A binder for this site on the SUF system NifU family Fe-S cluster assembly protein of Candidatus Naiadarchaeales had to meet two kinds of chemistry at once. Acidic side chains, which need water or polar partners, lay among aliphatic and aromatic ones, which favor burial. All structures and binding outcomes described here were predicted by computation, and none was measured experimentally.

Target sequence: MYTEVILDYYRHPPNKGKIENADAKFKDWNPLCGDEIEVYLKFNSKNIKEVKFEGAGCAISQAAVSMLAEYIQGKPITEIEKMTNDEVLGLLGIQVTPVRTKCALLGFNAIKKAIHWWEKGINPDLVTRPDTKLRIED

Starting binder: DLLERIERLMFRFFRRVKNSPLRKRLRKLYRRFILFQRKHRDDPEAQEEFAREAYRELREIEKEIDRQ

The predicted pose of the binder on its target:
């Protein structure tokens, strides 16, 4: 069941788009339904300066990443690193079914993976998810 | 439930909002609501005060919706 807030963010996503020369990015997908999200992050010192995303998928996955992007923009990087799945789901303001939980967390996991590889010093253009496992480029 | 009634009213307003500034204003109130619920779920006095503030903001938003 979709709330009016989920539908509003799905129809009017404030952070949809790409960031040219992003500091971090990661493309992820949900193998069960084929939802795709690519996230783009720009940092300012220890803070998240800008978050944008591209993607295709269900209203829950798109709205969730949009709401999360709006929430974390301007916040310390460590805040998103410390957030739990339950805290992210709480930002949606509704209970999602267990089946929908993966949809709701796709963007969150993509953002954390983008930050992870950036902290490792990996060129963001080389980070991608294979069909079965995340790979580091040779 | 006082917070539940506020939530339902916000959902009705989300269906009616059509311009970006007003949408942002409503989303800001919704975010305050969600964060408030997580911190104050067992505090009826704080909930009543939040509700008064929320209703005041929603009345202003409704005036702007009517002007769209």
């Amino acid at each position: 069941m979709y709330t009016e807030v989920i539908l509003d963010y799905y129809r009017h996503p404030p952070n949809k788009g790409k960031i040219e020369n992003a500091d971090a990015k990661f493309k992820d997908w949900n193998p069960l339904c084929g939802d795709e999200i690519e996230v783009y992050l720009k940092f300012n010192s220890k803070n998240i300066k800008e978050v944008k995303f591209e993607g295709a998928g269900c209203a829950i996955s798109q709205a969730a990443v949009s709401m999360l992007a709006e929430y974390i923009q301007g916040k310390p990087i460590t805040e998103i690193e410390k957030m739990t799945n339950d805290e992210v789901l709480g930002l949606l303001g509704i209970q999602v079914t267990p089946v929908r939980t993966k949809c709701a967390l796709l963007g969150f996991n993509a953002i954390k993976k983008a930050i992870h590889w950036w902290e490792k010093g990996i060129n963001p253009d080389l980070v991608t998810r294979p069909d079965t496992k995340l790979r580091i480029e040779d | 439930d006082l917070l539940e009634r506020i939530e339902r009213l916000m959902f009705r307003f989300f269906r009616r909002v059509k311009n970006s500034p007003l949408r942002k204003r409503l989303r800001k109130l919704y975010r305050r609501f969600i964060l408030f619920q997580r911190k104050h779920r067992d505090d009826p006095e704080a909930q009543e005060e939040f509700a008064r503030e929320a209703y005041r903001e929603l009345r202003e938003i409704e005036k702007e919706i009517d002007r769209q």

The starting 68-residue minibinder used two helices. On the first, Phe11 and Phe14 covered target Val5, while Arg15 formed a salt bridge with target Glu4. On the second, Arg23 and Arg27 paired with target Asp8, and Arg31 with target Glu70. Binder Tyr30, Ile34 and Leu35 added nonpolar contacts.

## Variant 1

Changing tyrosine 30 to aspartate and leucine 35 to alanine sent computed binding sharply down. The original residues had rested against target Val5 and Tyr71, respectively. The variant could not be placed reliably, so the loss of nonpolar surface was only a possible explanation.

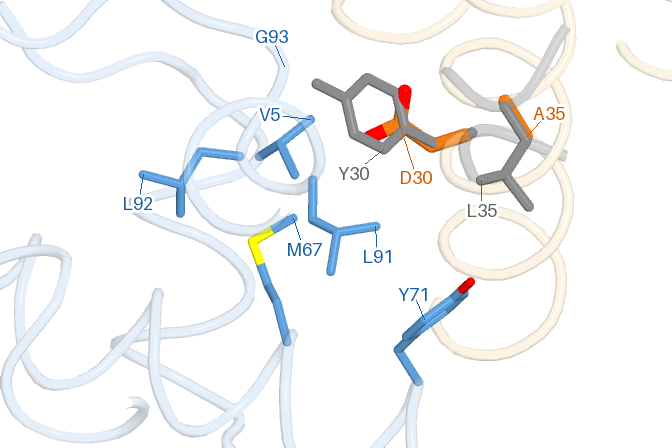
Tyrosine 30 to aspartate and leucine 35 to alanine, overlaid on the earlier pose, with old side chains gray, new ones orange and target residues, including Val5 and Tyr71, blue. In every panel, a dashed line is a polar contact in that particular model; some don't hold up in repeat predictions, and the text doesn't count them.

## Variant 2

Arginine 15 to asparagine, arginine 23 to threonine and tyrosine 30 to phenylalanine gave a far poorer predicted binder, with no dependable binding geometry. Neutral side chains could not replace the salt bridges to target Glu4 and Asp8, which plausibly contributed.

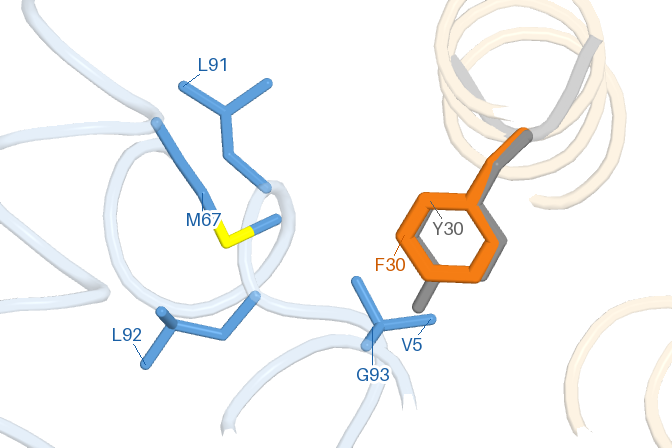
Tyrosine 30 to phenylalanine, overlaid on the earlier pose near target Val5 and Leu92.

## Variant 3

Phenylalanine 11 to histidine with phenylalanine 33 to tyrosine was predicted to improve binding. Binder Phe11 had spanned target Thr3, Glu4 and Val5, whereas His11 touched only Glu4, which binder Phe14 now also reached. Position 33 made no lasting contact in either form. A polar ring may have suited the acidic neighbor better, although the substitutions were not separated. This became the working design.

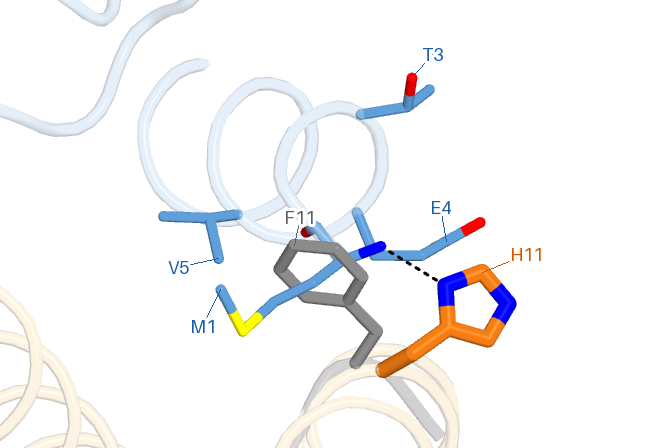
Phenylalanine 11 to histidine beside target Thr3, Glu4 and Val5.

## Variant 4

Computed binding fell steeply with arginine 31 to tyrosine and leucine 35 to valine. Binder Tyr31 hydrogen-bonded to target Tyr9, Glu70 and the Met67 backbone, but gave up the salt bridge to Glu70. Position 35 moved from target Leu91 to Tyr71, and binder Arg23 and Tyr30 lost hydrogen bonds. The new contacts apparently did not repay these losses.

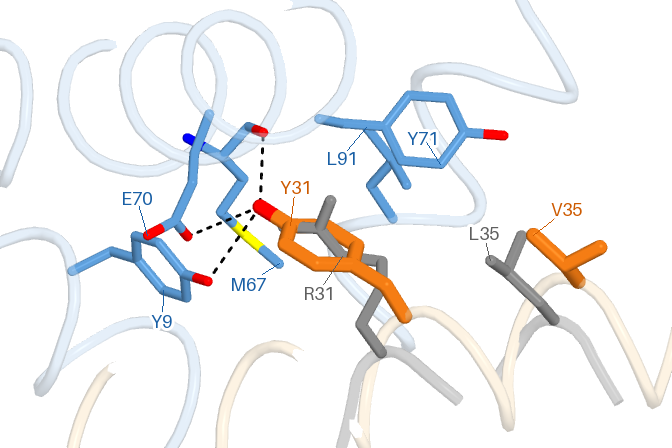
Arginine 31 to tyrosine and leucine 35 to valine near target Tyr9, Glu70 and Tyr71.

## Variant 5

Leucine 35 to valine, now paired with arginine 38 to tyrosine, produced a better predicted binder, and both were kept. Binder Arg38 had touched only target Gly90, while the broad tyrosine ring lay across Glu87, Gly90 and Leu91. Val35 again met target Tyr71, and binder Lys39 reached Leu91. Because variant 4 shared the valine, the contrast probably arose at positions 31 and 38.

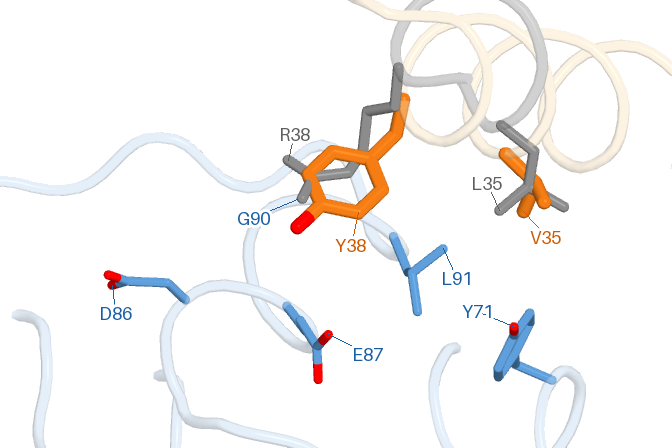
Arginine 38 to tyrosine and leucine 35 to valine with target Tyr71, Glu87, Gly90 and Leu91.

## Variant 6

Histidine 11 to glutamine and arginine 23 to glutamine were together predicted to impair binding. Binder Gln11 kept target Glu4 but lost the contact with Met1 that histidine had by then acquired. Gln23 replaced the salt bridge to target Asp8 with a hydrogen bond and no longer hydrogen-bonded to His12, suggesting that an amide was an incomplete substitute for a positive charge.

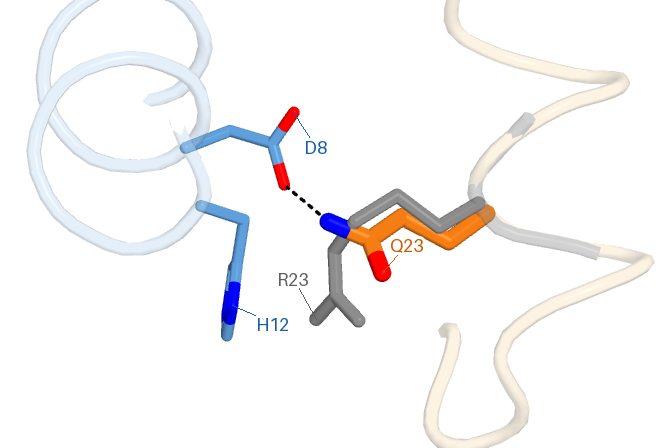
Arginine 23 to glutamine facing target Asp8 and His12.

## Variant 7

With glutamate 7 to tyrosine and histidine 11 to aspartate, computed binding went up, and both entered the working design. Binder Tyr7 left target Met1 and only grazed Thr3 and Gly93. Asp11 hydrogen-bonded to the backbone of target Glu4 and Val5, plausibly because a carboxylate suits the free amide groups at the start of a helix. Binder Arg15 regained its salt bridge to Glu4.

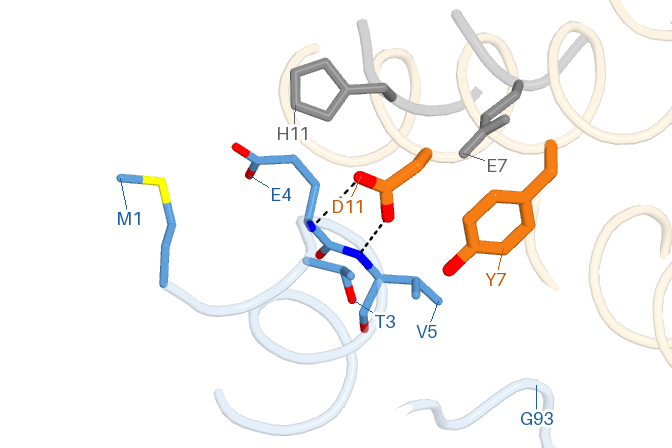
Histidine 11 to aspartate and glutamate 7 to tyrosine near target Met1, Thr3, Glu4 and Val5.

## Variant 8

Tyrosine 30 to isoleucine plus valine 35 to tyrosine made a poorer predicted binder. Binder Ile30 still touched target Val5 but lost the hydrogen bond to the Leu92 backbone. The larger Tyr35 reached only the same partners as valine, target Tyr71 and Leu91. Binder Asp11, Arg23 and Arg27 also lost hydrogen bonds, hinting at a shifted fit.

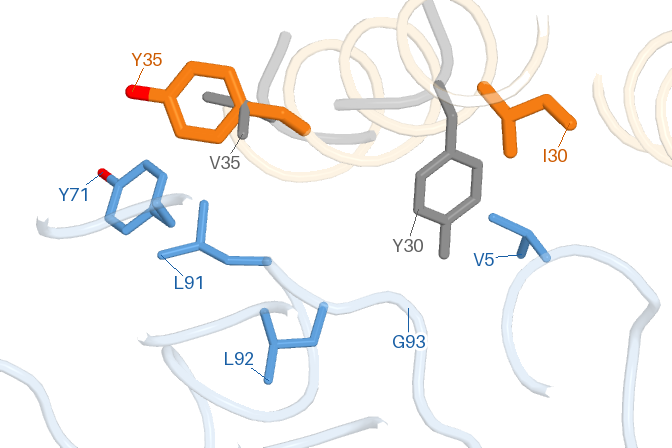
Valine 35 to tyrosine and tyrosine 30 to isoleucine with target Val5, Tyr71, Leu91 and Leu92.

## Variant 9

Arginine 27 to tyrosine, arginine 31 to phenylalanine and isoleucine 34 to leucine were predicted to impair binding severely. No trustworthy complex emerged. Binder Arg27 had engaged target Asp8, Tyr9 and His12, Arg31 had only brushed Glu70 and Tyr71, and Ile34 had rested on Leu92 and Gly93. Losing the Arg27 network was a plausible but unisolated cause.

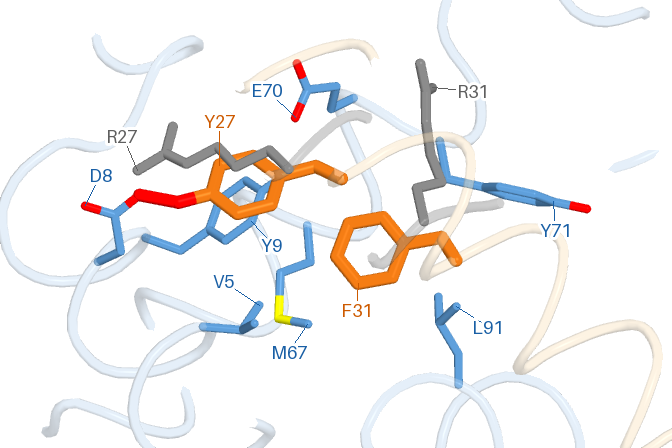
Arginine 27 to tyrosine and arginine 31 to phenylalanine with target Asp8, Tyr9, Glu70 and Tyr71.

## Variant 10

Computed binding went down after arginine 27 to glutamine and tyrosine 30 to tryptophan. Binder Gln27 hydrogen-bonded to target Asp8 without pairing its charge, and Trp30 spread over target Tyr2, Val5, Tyr9 and Met67. The wider packing seemingly failed to offset the missing salt bridge and the hydrogen bonds lost by binder Asp11 and Arg23.

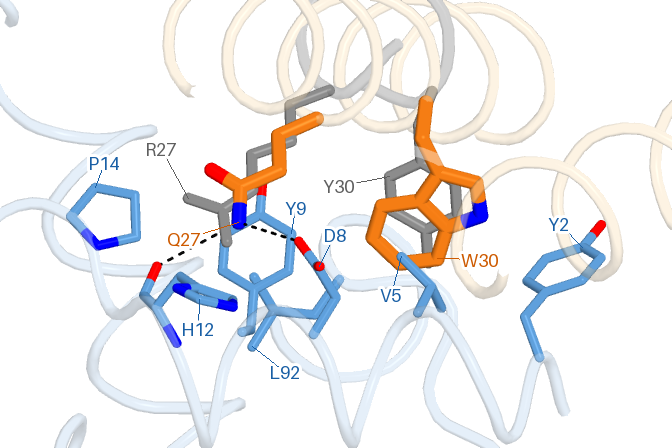
Arginine 27 to glutamine and tyrosine 30 to tryptophan among target Tyr2, Val5, Asp8 and Tyr9.

## Variant 11

Arginine 27 to valine with tyrosine 30 to methionine yielded a much poorer predicted binder. Its position on the target was uncertain, but neither nonpolar side chain could be expected to reproduce the salt bridge to target Asp8 or the hydrogen bond to the Leu92 backbone.

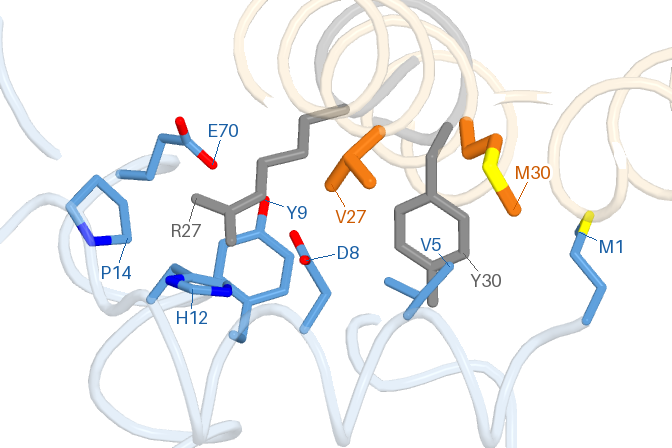
Arginine 27 to valine and tyrosine 30 to methionine with target Val5, Asp8, Tyr9 and His12.

## Variant 12

Tyrosine 7 to glutamate, phenylalanine 13 to leucine and tyrosine 30 to alanine raised computed binding, and all were carried forward. The restored Glu7 hydrogen-bonded to the target Met1 backbone and lay against Tyr2, while position 13 remained without a stable contact. Ala30 scarcely reached target Val5, but binder Met10 gained target Tyr2, and Arg31 gained Tyr9 and Met67. Removing bulk may have let these neighbors settle. In this combination, the ring at position 30 was dispensable.

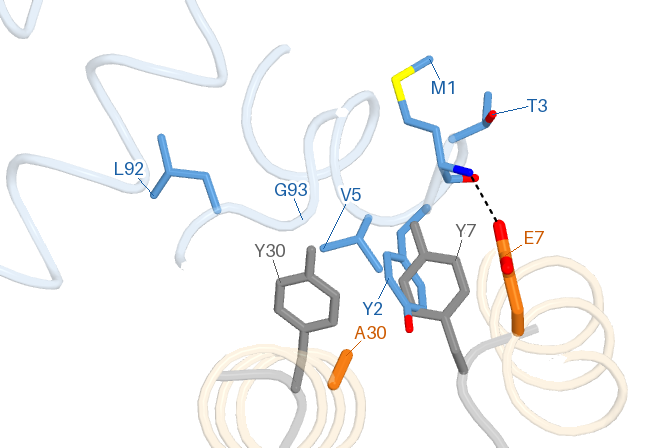
Tyrosine 7 to glutamate and tyrosine 30 to alanine near target Met1, Tyr2, Val5 and Leu92.

## Variant 13

Phenylalanine 14 to leucine and arginine 27 to tyrosine lowered computed binding greatly and left the binder without a credible placement. Binder Phe14 had covered target Glu4, Val5 and Asp8, and Arg27 had paired with Asp8, so both substitutions probably disturbed the same target helix.

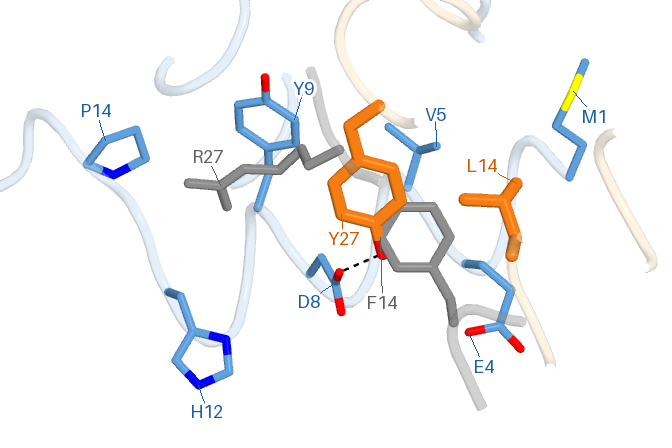
Arginine 27 to tyrosine and phenylalanine 14 to leucine with target Glu4, Val5, Asp8 and Tyr9.

## Variant 14

Isoleucine 34 to valine and lysine 39 to tyrosine made a far poorer predicted binder. Yet Val34 still touched target Tyr2, and Tyr39 kept both the hydrogen bond to target Tyr71 and the contact with Leu91. The contacts did not explain the drop, though removing a positive charge near an acidic surface may have mattered.

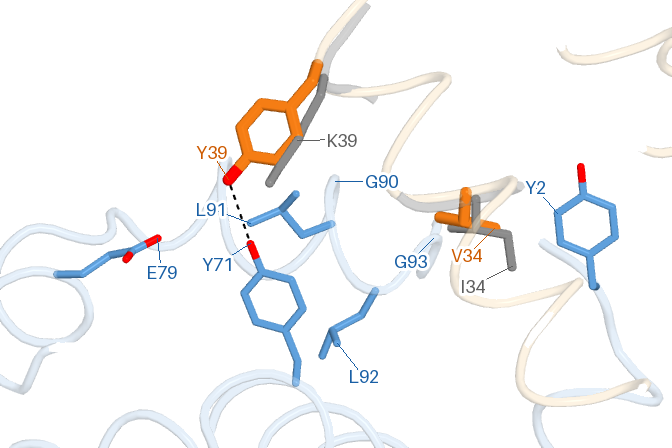
Isoleucine 34 to valine and lysine 39 to tyrosine beside target Tyr2, Tyr71 and Leu91.

## Variant 15

Combining phenylalanine 14 to leucine with arginine 27 to valine was predicted to impair binding. Binder Leu14 retained only target Glu4. Val27 touched target Asp8 and Tyr9 but offered neither the salt bridge nor the hydrogen bond to the His12 backbone. Both smaller side chains appeared to engage this region less fully.

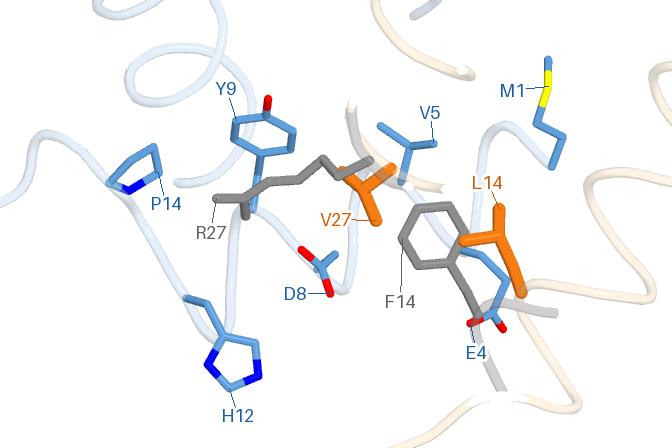
Arginine 27 to valine and phenylalanine 14 to leucine near target Glu4, Asp8, Tyr9 and His12.

## Variant 16

Computed binding declined with phenylalanine 14 to tryptophan, tyrosine 33 to glutamate and valine 35 to isoleucine. The larger Trp14 and Ile35 found no new partners. Glu33 largely lost the contact with target Tyr2 that Tyr33 had developed, and binder Arg15 lost its salt bridge to Glu4. Either loss could have contributed.

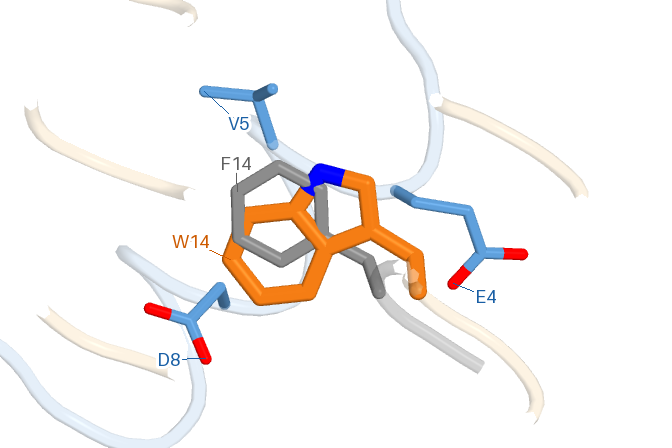
Phenylalanine 14 to tryptophan over target Glu4, Val5 and Asp8.

## The final design

Variant 12 was the best overall and a far better predicted binder than the start, from which it differed by Asp11, Leu13, Ala30, Tyr33, Val35 and Tyr38.

Final sequence: DLLERIERLMDRLFRRVKNSPLRKRLRKLARRYIVFQYKHRDDPEAQEEFAREAYRELREIEKEIDRQ

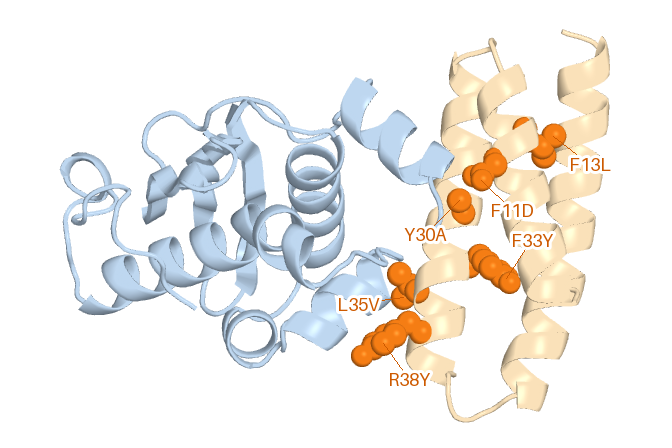
The final complex, with the target pale blue, the binder pale orange and side chains that differ from the start as orange spheres.

Since substitutions always came in groups, the preferences of single positions remained inferences. The predictions favored arginines at binder positions 15, 23 and 27 to pair with target Glu4 and Asp8, and carboxylates at 7 and 11 to meet the target's N-terminal backbone. They also favored aromatic packing, with Phe14 over target Val5 and Tyr38 across Glu87, Gly90 and Leu91. Binder Met10, Tyr33 and Ile34 supplied nonpolar surface around target Tyr2, while Arg31, the compact Val35 and Lys39 covered the patch around target Met67, Tyr71 and Leu91. Alanine sufficed at position 30. The predictions disfavored combinations that removed a positive charge at 15, 23, 27, 31 or 39, or added bulk at 14, 30 or 35, even when new contacts appeared.